The target is 8-oxo-dGTP diphosphatase from Pannonibacter.

Target sequence: MKTQVSTHLIHEKDGRHLMIRRAGSAYYPGFLSLVAGHVEPPETPLEALLREVEEEIGVRLAPGDVSFAKVLHRRLPDQIYIDYFFKAEHMPDALQICEPDKISEIGMFDLQAVRDQIVPYVWAVLTSPQTYQEFEERGLIPRL

Starting antibody Fv, numbered sequentially along each chain: VH: QVQLQESGPGLVKPSQTLSLTCSFSGFSLSTSGMPSGWIRQPSGKGLEWLAYILSNGVAVYNPSLKSRLTISKDTSKNQVSLKITSVTAADTAVYFCARQWGLILFYWGQGTLVTVSS VL: DIQMTQSTSSLSASVGDRVTITCRASQRIKYYLAWYQQKPGKAVKLLIYYTDELESGVPSRFSGSGSGTDYTLTISSLQQEDFATYFCQQYINVPWTFGQGTKLEIK

The predicted pose of the binder on its target:
């Protein structure tokens, strides 16, 4: 059983969420997700978050700029992801795509308007108030 | 009942552009956000995925064919279209459109044969 | 690109038999694997997605299993209407790729 740890940025303003559009060939190409990445030892999830935000969108956050929001236990048949989510109350107005091979778009989205374009576990996290969630990776956004 | 129907030229000469349409009935593309895709099957061969298009028009293509493919949608006509430029005999195939649920090709049309021949 | 290989191109069996069709990926596909049924002149039908999830309306005699690079479709008791060609497909990486198909012929 393999366990992976990841970290994600949540930013909401005026009923919209900061999201990135996935580029490349793997894992939901063209779909919307969050600024995110793997936690690399010896990093904590918070340290990895700050690094990933700078690498992906060019913003340098301090530890005090974010707070813990949620943890997701995401399950595949032969592996587990422990996904951390941190919330930033404030973000600069102008954001950069610093990894264009991985990110084709960054913007503020109304979740309901783009529901069927959102990676399913991200949808589940952003639409639930629970601080602890479980998710089967094969879960899908409901049809129609 | 939801139906998908492919429509194409039947016969195309080499070097021309192949244009295909997929017409939807039983639901509206203007109110449905589901992605749509195209797959082809040369005679006696396996299936080859070509492209899909998301509800907002974002397109994802098979990289080996990307320079020749264009997928688009027309919500007023309730259609998704595929164009393939500079066709050769290798493009002779049955072409299927399919409706997607996330990444899953859950509902396919019956296919339309396109032959590339001089 | 991820190559999908179905080692058996044709398989004969009798009504009532248990049939297993195998599919191998050239690299790990993390259960992003679907199975399809194709009959001549008919639309391709989704049977199974995400390795073992049965599509709505598909008979329970169909099941899927596998992990890593090796995946199987099983028909627990073959019926007359199951004569068809069966394809596996990975959808973890673009381009999505299919196995070459296994034609199931009923004796």
């Amino acid at each position: 059983m393999k366990t992976q740890v990841s970290t994600h940025l949540i930013h909401e303003k005026d009923g919209r969420h900061l999201m990135i559009r996935r580029a490349g060939s793997a894992y939901y190409p063209g779909f919307l997700s969050l600024v995110a990445g793997h936690v690399e030892p010896p990093e904590t999830p918070l340290e990895a978050l700050l690094r990933e935000v700078e690498e992906e969108i060019g913003v340098r956050l301090a530890p005090g700029d974010v707070s813990f929001a949620k943890v997701l236990h995401r399950r595949l048949p032969d592996q587990i992801y422990i996904d951390y989510f941190f919330k930033a109350e404030h973000m600069p107005d102008a954001l950069q795509i610093c990894e264009p091979d991985k990110i084709s778009e960054i913007g503020m989205f109304d979740l309901q308007a783009v529901r069927d374009q959102i990676v399913p576990y991200v949808w589940a996290v952003l639409t639930s108030p629970q601080t602890y969630q479980e998710f089967e990776e094969r879960g899908l956004i409901p049809r129609l | 009942q939801v139906q998908l129907q492919e429509s194409g030229p039947g016969l195309v000469k080499p070097s021309q552009t192949l244009s295909l349409t997929c017409s939807f009935s039983g639901f509206s593309l203007s109110t449905s956000g589901m992605p749509s895709g195209w797959i082809r099957q040369p005679s006696g061969k396996g299936l080859e995925w070509l492209a899909y298009i998301l509800s907002n028009g974002v397109a994802v293509y098979n990289p080996s064919l990307k320079s020749r493919l264009t997928i688009s949608k027309d919500t007023s006509k309730n259609q998704v279209s595929l164009k393939i430029t500079s066709v050769t005999a290798a493009d002779t195939a049955v072409y299927f459109c399919a409706r997607q649920w996330g990444l899953i090709l859950f509902y396919w049309g019956q296919g339309t044969l396109v032959t590339v021949s001089s | 690109d991820i190559q999908m290989t179905q080692s058996t191109s044709s398989l004969s069996a009798s009504v009532g038999d248990r049939v297993t069709i195998t599919c191998r990926a050239s690299q790990r596909i993390k259960y992003y694997l679907a199975w399809y049924q194709q009959k001549p002149g008919k639309a391709v039908k989704l049977l199974i997605y995400y390795t073992d999830e049965l599509e709505s309306g598909v008979p329970s005699r169909f099941s899927g299993s596998g992990s890593g690079t090796d995946y199987t479709l099983t028909i627990s008791s073959l019926q007359q209407e199951d004569f068809a060609t069966y394809f596996c497909q990975q959808y973890i990486n673009v381009p999505w790729t299919f196995g070459q198909g296994t034609k199931l012929e009923i004796k």

The structures and binding outcomes described here are predictions, with no experimental measurements behind them.

## Trial 1: Heavy 52 and light 32

Heavy Y52K/light Y32N is predicted to bind far worse than the starting design. Heavy Y52, in CDR-H2, hydrogen-bonds to the backbone of target P29 and rests against F31. Light Y32, in CDR-L1, lies against target Y27 and hydrogen-bonds to E137. The variant cannot be placed reliably on the target. Losing two rings that combine packing with hydrogen bonding is a plausible cause, though their effects cannot be separated.

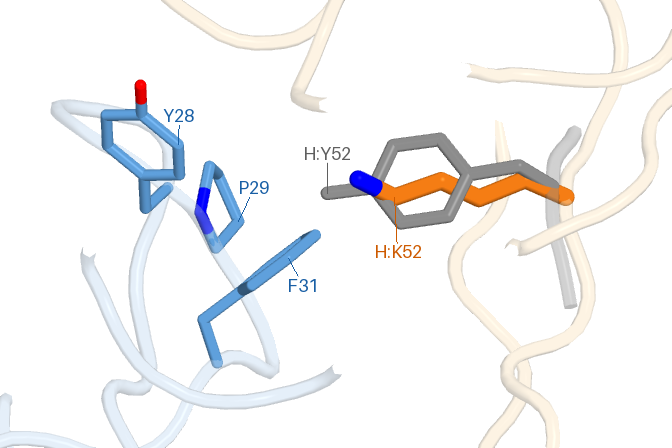
Heavy Y52K, overlaid on the earlier pose, with the old side chain in gray, the new one in orange and target Y28, P29 and F31 in blue. Throughout, dashed lines are the polar contacts of just the one model drawn; only those that persist from model to model count as bonds in the text.

## Trial 2: Heavy 56 and 101

Heavy N56D/W101Y is predicted to be advantageous and becomes the best design so far. In CDR-H2, the aspartate keeps the asparagine's contact with target Q117 and adds a salt bridge to R21, despite the nearby negative charge of target E105. In CDR-H3, the tyrosine sits against target I141 and P142, giving up the tryptophan's packing with L140 and R143 and its hydrogen bond to the I141 backbone.

Elsewhere, heavy G33 and L54 gain contacts, while light Y32 and I92 lose hydrogen bonds. The salt bridge is an appealing explanation, but the gain belongs to the pair.

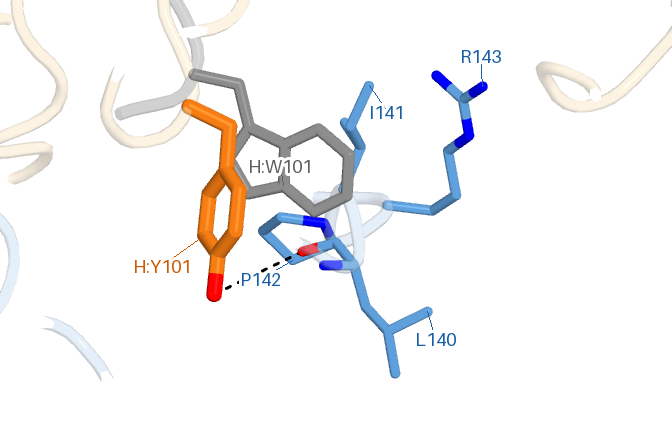
Heavy W101Y beside target L140, I141, P142 and R143.

## Trial 3: Heavy 103 and 106

Heavy L103Y/F106Y, both in CDR-H3, is computed to be highly unfavorable against the best design so far. Heavy L103 nestles against target Y28, while heavy F106 only grazes target R143. Both replacements add bulk and a hydroxyl, which may fit poorly here, but the variant has no dependable bound structure to confirm this.

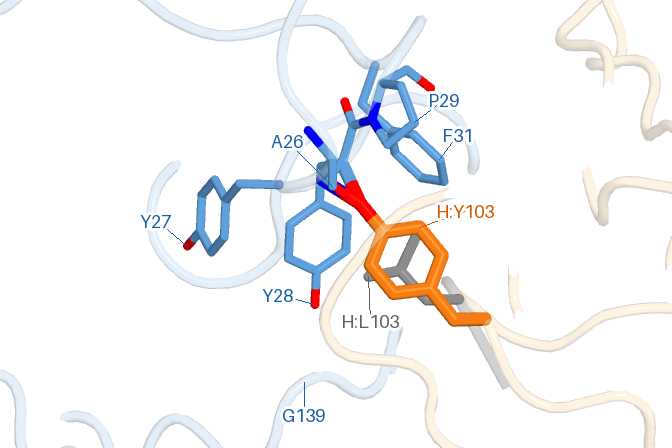
Heavy L103Y with target Y27, Y28, P29 and F31.

## Trial 4: Heavy 32 and light 52

Heavy S32K/light D52A is predicted to be severely damaging. Heavy S32, in CDR-H1, only brushes target D116 and L144, whereas light D52, in CDR-L2, forms a salt bridge with target R138. Alanine cannot keep that bridge, and the long lysine may bring a cost of its own. How the variant would sit is unresolved.

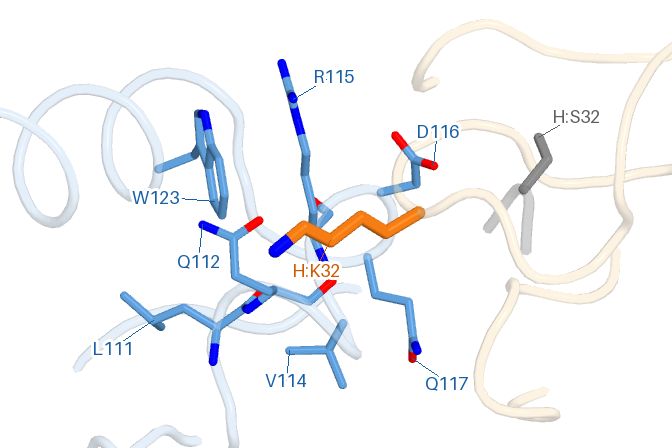
Heavy S32K, superimposed on the earlier pose, near target R115, D116 and Q117.

## Trial 5: Heavy 101 and light 56

Heavy Y101M/light S56D is predicted to bind worse than the best design so far. The methionine keeps the tyrosine's contacts with target I141 and P142 and also reaches R143. In CDR-L2, the aspartate just reaches target R143, where the serine made no lasting contact. Light I92 even regains its backbone hydrogen bond to target Y27, so the contacts do not explain the decline.

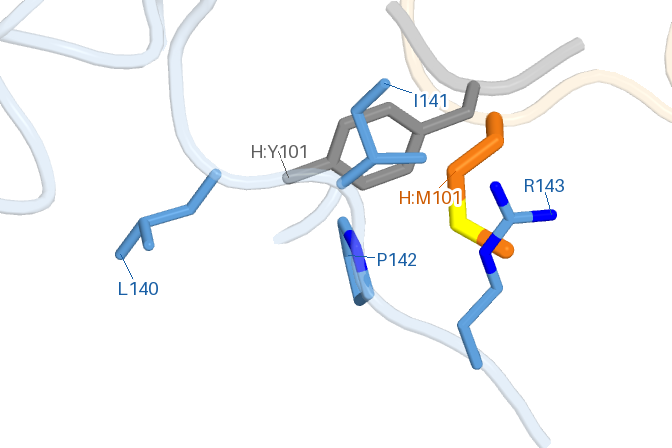
Heavy Y101M alongside target L140, I141, P142 and R143.

## Trial 6: Heavy 55 and 103

Heavy S55A/L103W scores far below the best design so far in the predictions. Alanine removes the CDR-H2 hydroxyl that hydrogen-bonds to target Q117, and tryptophan puts a large double ring where leucine meets target Y28. No trustworthy complex emerges. As in trial 3, an aromatic at heavy 103 may be too bulky, although neither trial tests it alone.

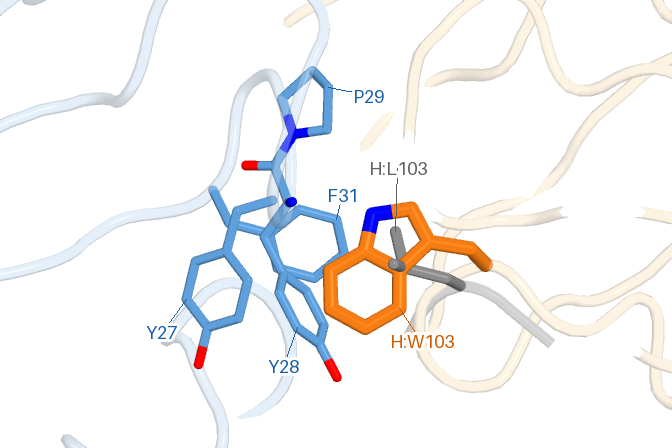
Heavy L103W, placed on the earlier pose, with target Y27, Y28, P29 and F31.

## Trial 7: Heavy 35 and light 93

Heavy P35I/light N93Q is predicted to be helpful, and both mutations join those from trial 2 in the best design so far. In CDR-H1, the proline only skims target F31 and D116, while the isoleucine settles against F31. In CDR-L3, the asparagine's faint contacts with target S25 and A26 give way to glutamine packing against A26.

Heavy F106 also gains contact with target L140, though heavy G33 loses its backbone hydrogen bond to target D116. The longer side chains may fill small gaps, but neither can take sole credit.

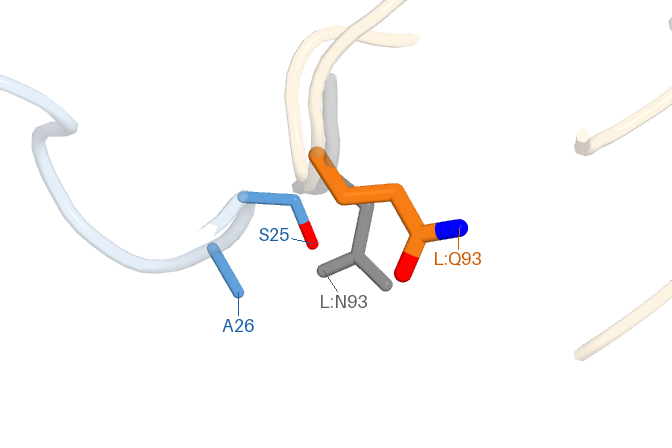
Light N93Q next to target S25 and A26.

## Trial 8: Heavy 106 and light 28

Heavy F106Y/light R28N is computed to be unfavorable against the updated design. The tyrosine stays against target R143 and adds a hydrogen bond to it, but loses the phenylalanine's contact with L140. In CDR-L1, the asparagine gives up the arginine's marginal contact with target D78.

Light Y50 gains a hydrogen bond to the backbone of target E137, while heavy D56 loses its packing with target Q117. The added hydrogen bonds may not repay the lost packing.

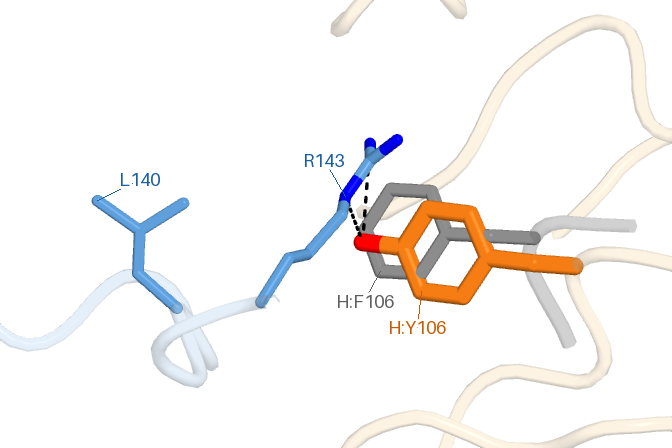
Heavy F106Y with target L140 and R143.

## Trial 9: Heavy 54 and light 94

Heavy L54V/light V94E is predicted to be very harmful. Heavy L54, in CDR-H2, fits against target G30, F31 and Q117. Light V94, in CDR-L3, contacts target S25 and P29 and shares a backbone hydrogen bond with S25. The variant's placement is uncertain, but valine may be too short at the first site, and glutamate brings charge to a largely nonpolar contact at the second.

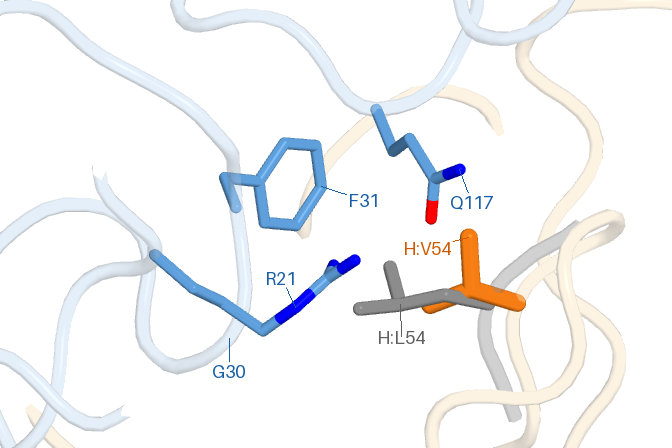
Heavy L54V, overlaid on the earlier pose, among target R21, G30, F31 and Q117.

## Trial 10: Light 53 and 94

Light E53A/V94I is predicted to be tolerated, with about the same result as the best design so far, and is not carried forward. Isoleucine preserves the valine's backbone hydrogen bond to target S25 and its packing with S25 and P29. In CDR-L2, alanine loses the glutamate's salt bridge to target R138 and hardly reaches that residue.

Light Q93 gains contact with target S25, and heavy F106 loses target L140. The salt bridge may be dispensable, or the other changes may offset its loss.

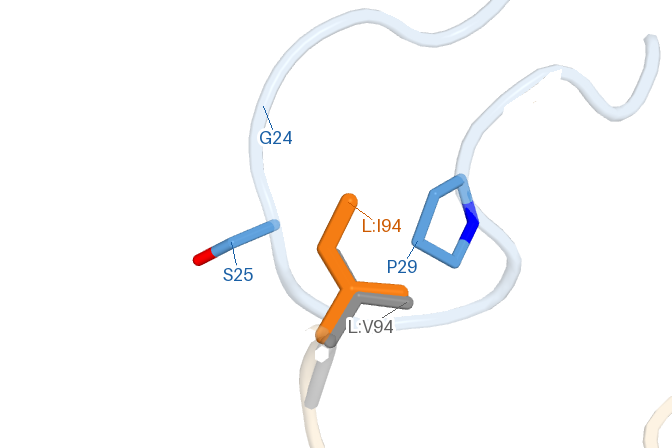
Light V94I beside target G24, S25 and P29.

## Trial 11: Heavy 56 and light 31

Heavy D56T/light Y31P is predicted to bind far worse. Threonine stays against target Q117 and hydrogen-bonds to it, but forfeits the salt bridge to R21. In CDR-L1, proline keeps the tyrosine's contact with target P77 but not with D78.

Light K30 picks up target P77 as light Y50 loses it, and light V94 loses both its packing and its backbone bond with target S25. The missing charge and a loop reshaped by proline could both contribute.

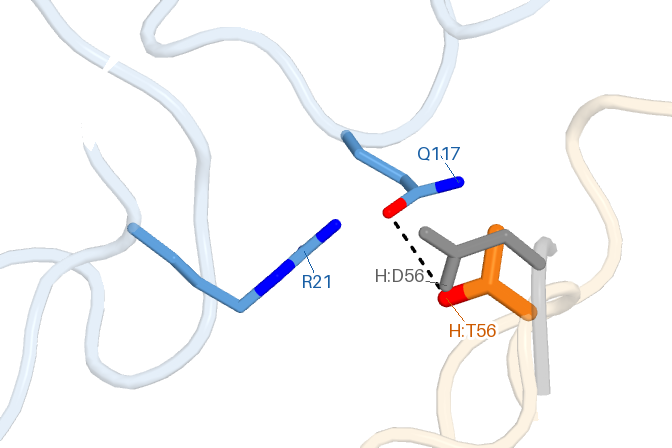
Heavy D56T with target R21 and Q117.

## Trial 12: Heavy 55 and 101

Heavy S55Y/Y101W is computed to be strongly unfavorable. In the best design so far, heavy S55 hydrogen-bonds to target Q117 and heavy Y101 leans on target R143. The variant has no reliable docked arrangement. Tryptophan fits at heavy 101 in the starting design, so the bulky tyrosine at heavy 55 is the likelier culprit, though the surrounding sequence now differs.

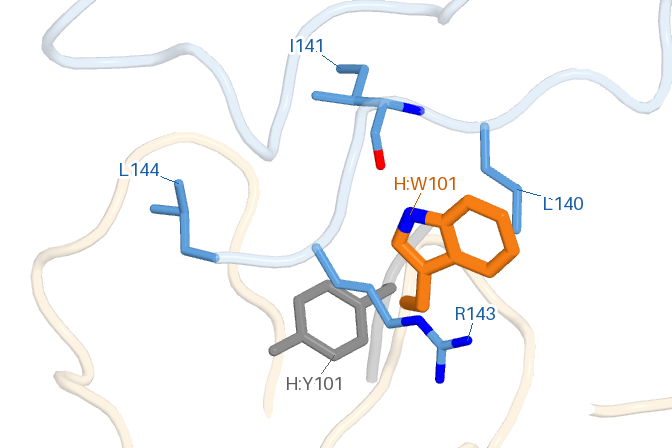
Heavy Y101W, superimposed on the earlier pose, near target L140, I141, R143 and L144.

## Trial 13: Heavy 60 and light 50

In the predictions, heavy V60Y/light Y50L scores far below the best design so far. Heavy V60, in CDR-H2, rests on target P29, and light Y50, in CDR-L2, spans target P77 and R138. Tyrosine may crowd the first site, while leucine may cover the second less well than a flat ring. Without a credible bound structure, both remain guesses.

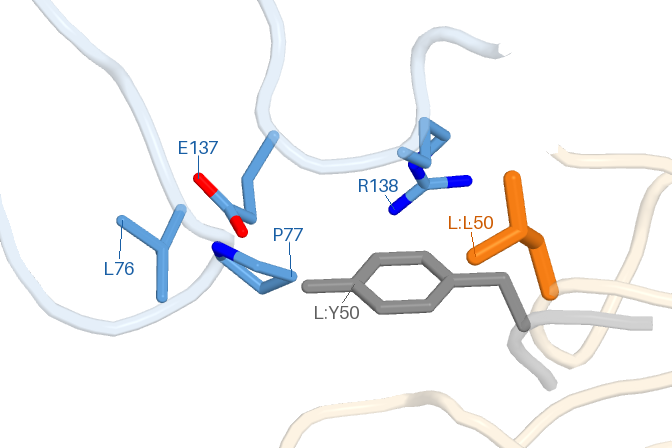
Light Y50L, placed on the earlier pose, with target L76, P77, E137 and R138.

## Trial 14: Heavy 32 and 36

Heavy S32D/S36V, both in CDR-H1, is predicted to be harmless but brings no clear gain, and is not kept. The aspartate loses the serine's glancing contact with target L144, and heavy 36 makes no sustained target contact as either serine or valine. Light Y50 gains packing with target E137 and a hydrogen bond to its backbone. The flat result fits two positions that contribute little directly.

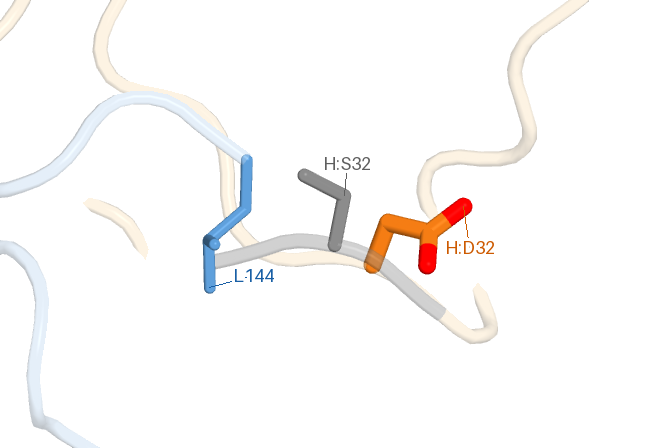
Heavy S32D shown with target L144.

## What this target wants from a binder

The overall best is the design from trial 7, carrying heavy P35I/N56D/W101Y and light N93Q. It is predicted to bind far better than the start, with a confidently modelled interface.

Final sequence: VH: QVQLQESGPGLVKPSQTLSLTCSFSGFSLSTSGMISGWIRQPSGKGLEWLAYILSDGVAVYNPSLKSRLTISKDTSKNQVSLKITSVTAADTAVYFCARQYGLILFYWGQGTLVTVSS VL: DIQMTQSTSSLSASVGDRVTITCRASQRIKYYLAWYQQKPGKAVKLLIYYTDELESGVPSRFSGSGSGTDYTLTISSLQQEDFATYFCQQYIQVPWTFGQGTKLEIK

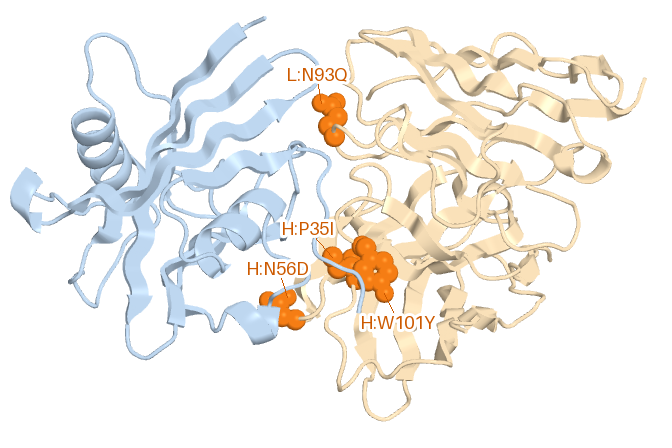
The whole final complex, with the target in pale blue, the binder in pale orange and the side chains that differ from the start as orange spheres.

The predictions favor closely fitted nonpolar side chains around target Y28 to F31: isoleucine at heavy 35, leucine at heavy 54 and 103, valine at heavy 60, and the ring of heavy Y52 with its hydrogen-bonding hydroxyl. Beside target S25 and A26, they favor glutamine at light 93 and valine or isoleucine at light 94. Light Y31 and Y50 supply aromatic cover for target P77, while heavy Y101 and F106 do the same for target R143, with the phenylalanine also reaching L140.

Acidic residues meet the target's arginines: heavy D56 pairs with R21, light D52 and E53 with R138, and light E55 with R143. Of these, light E53 appears replaceable, at least alongside light V94I. A small hydrogen-bonding serine at heavy 55 suits target Q117.

The predictions argue against large aromatics at heavy 55, 60 and 103, charge at heavy 52 or light 94, replacing the light-chain tyrosines at 31, 32 and 50, and removing the aspartates at heavy 56 or light 52. Every trial changes two residues, so each preference for a single position remains an inference.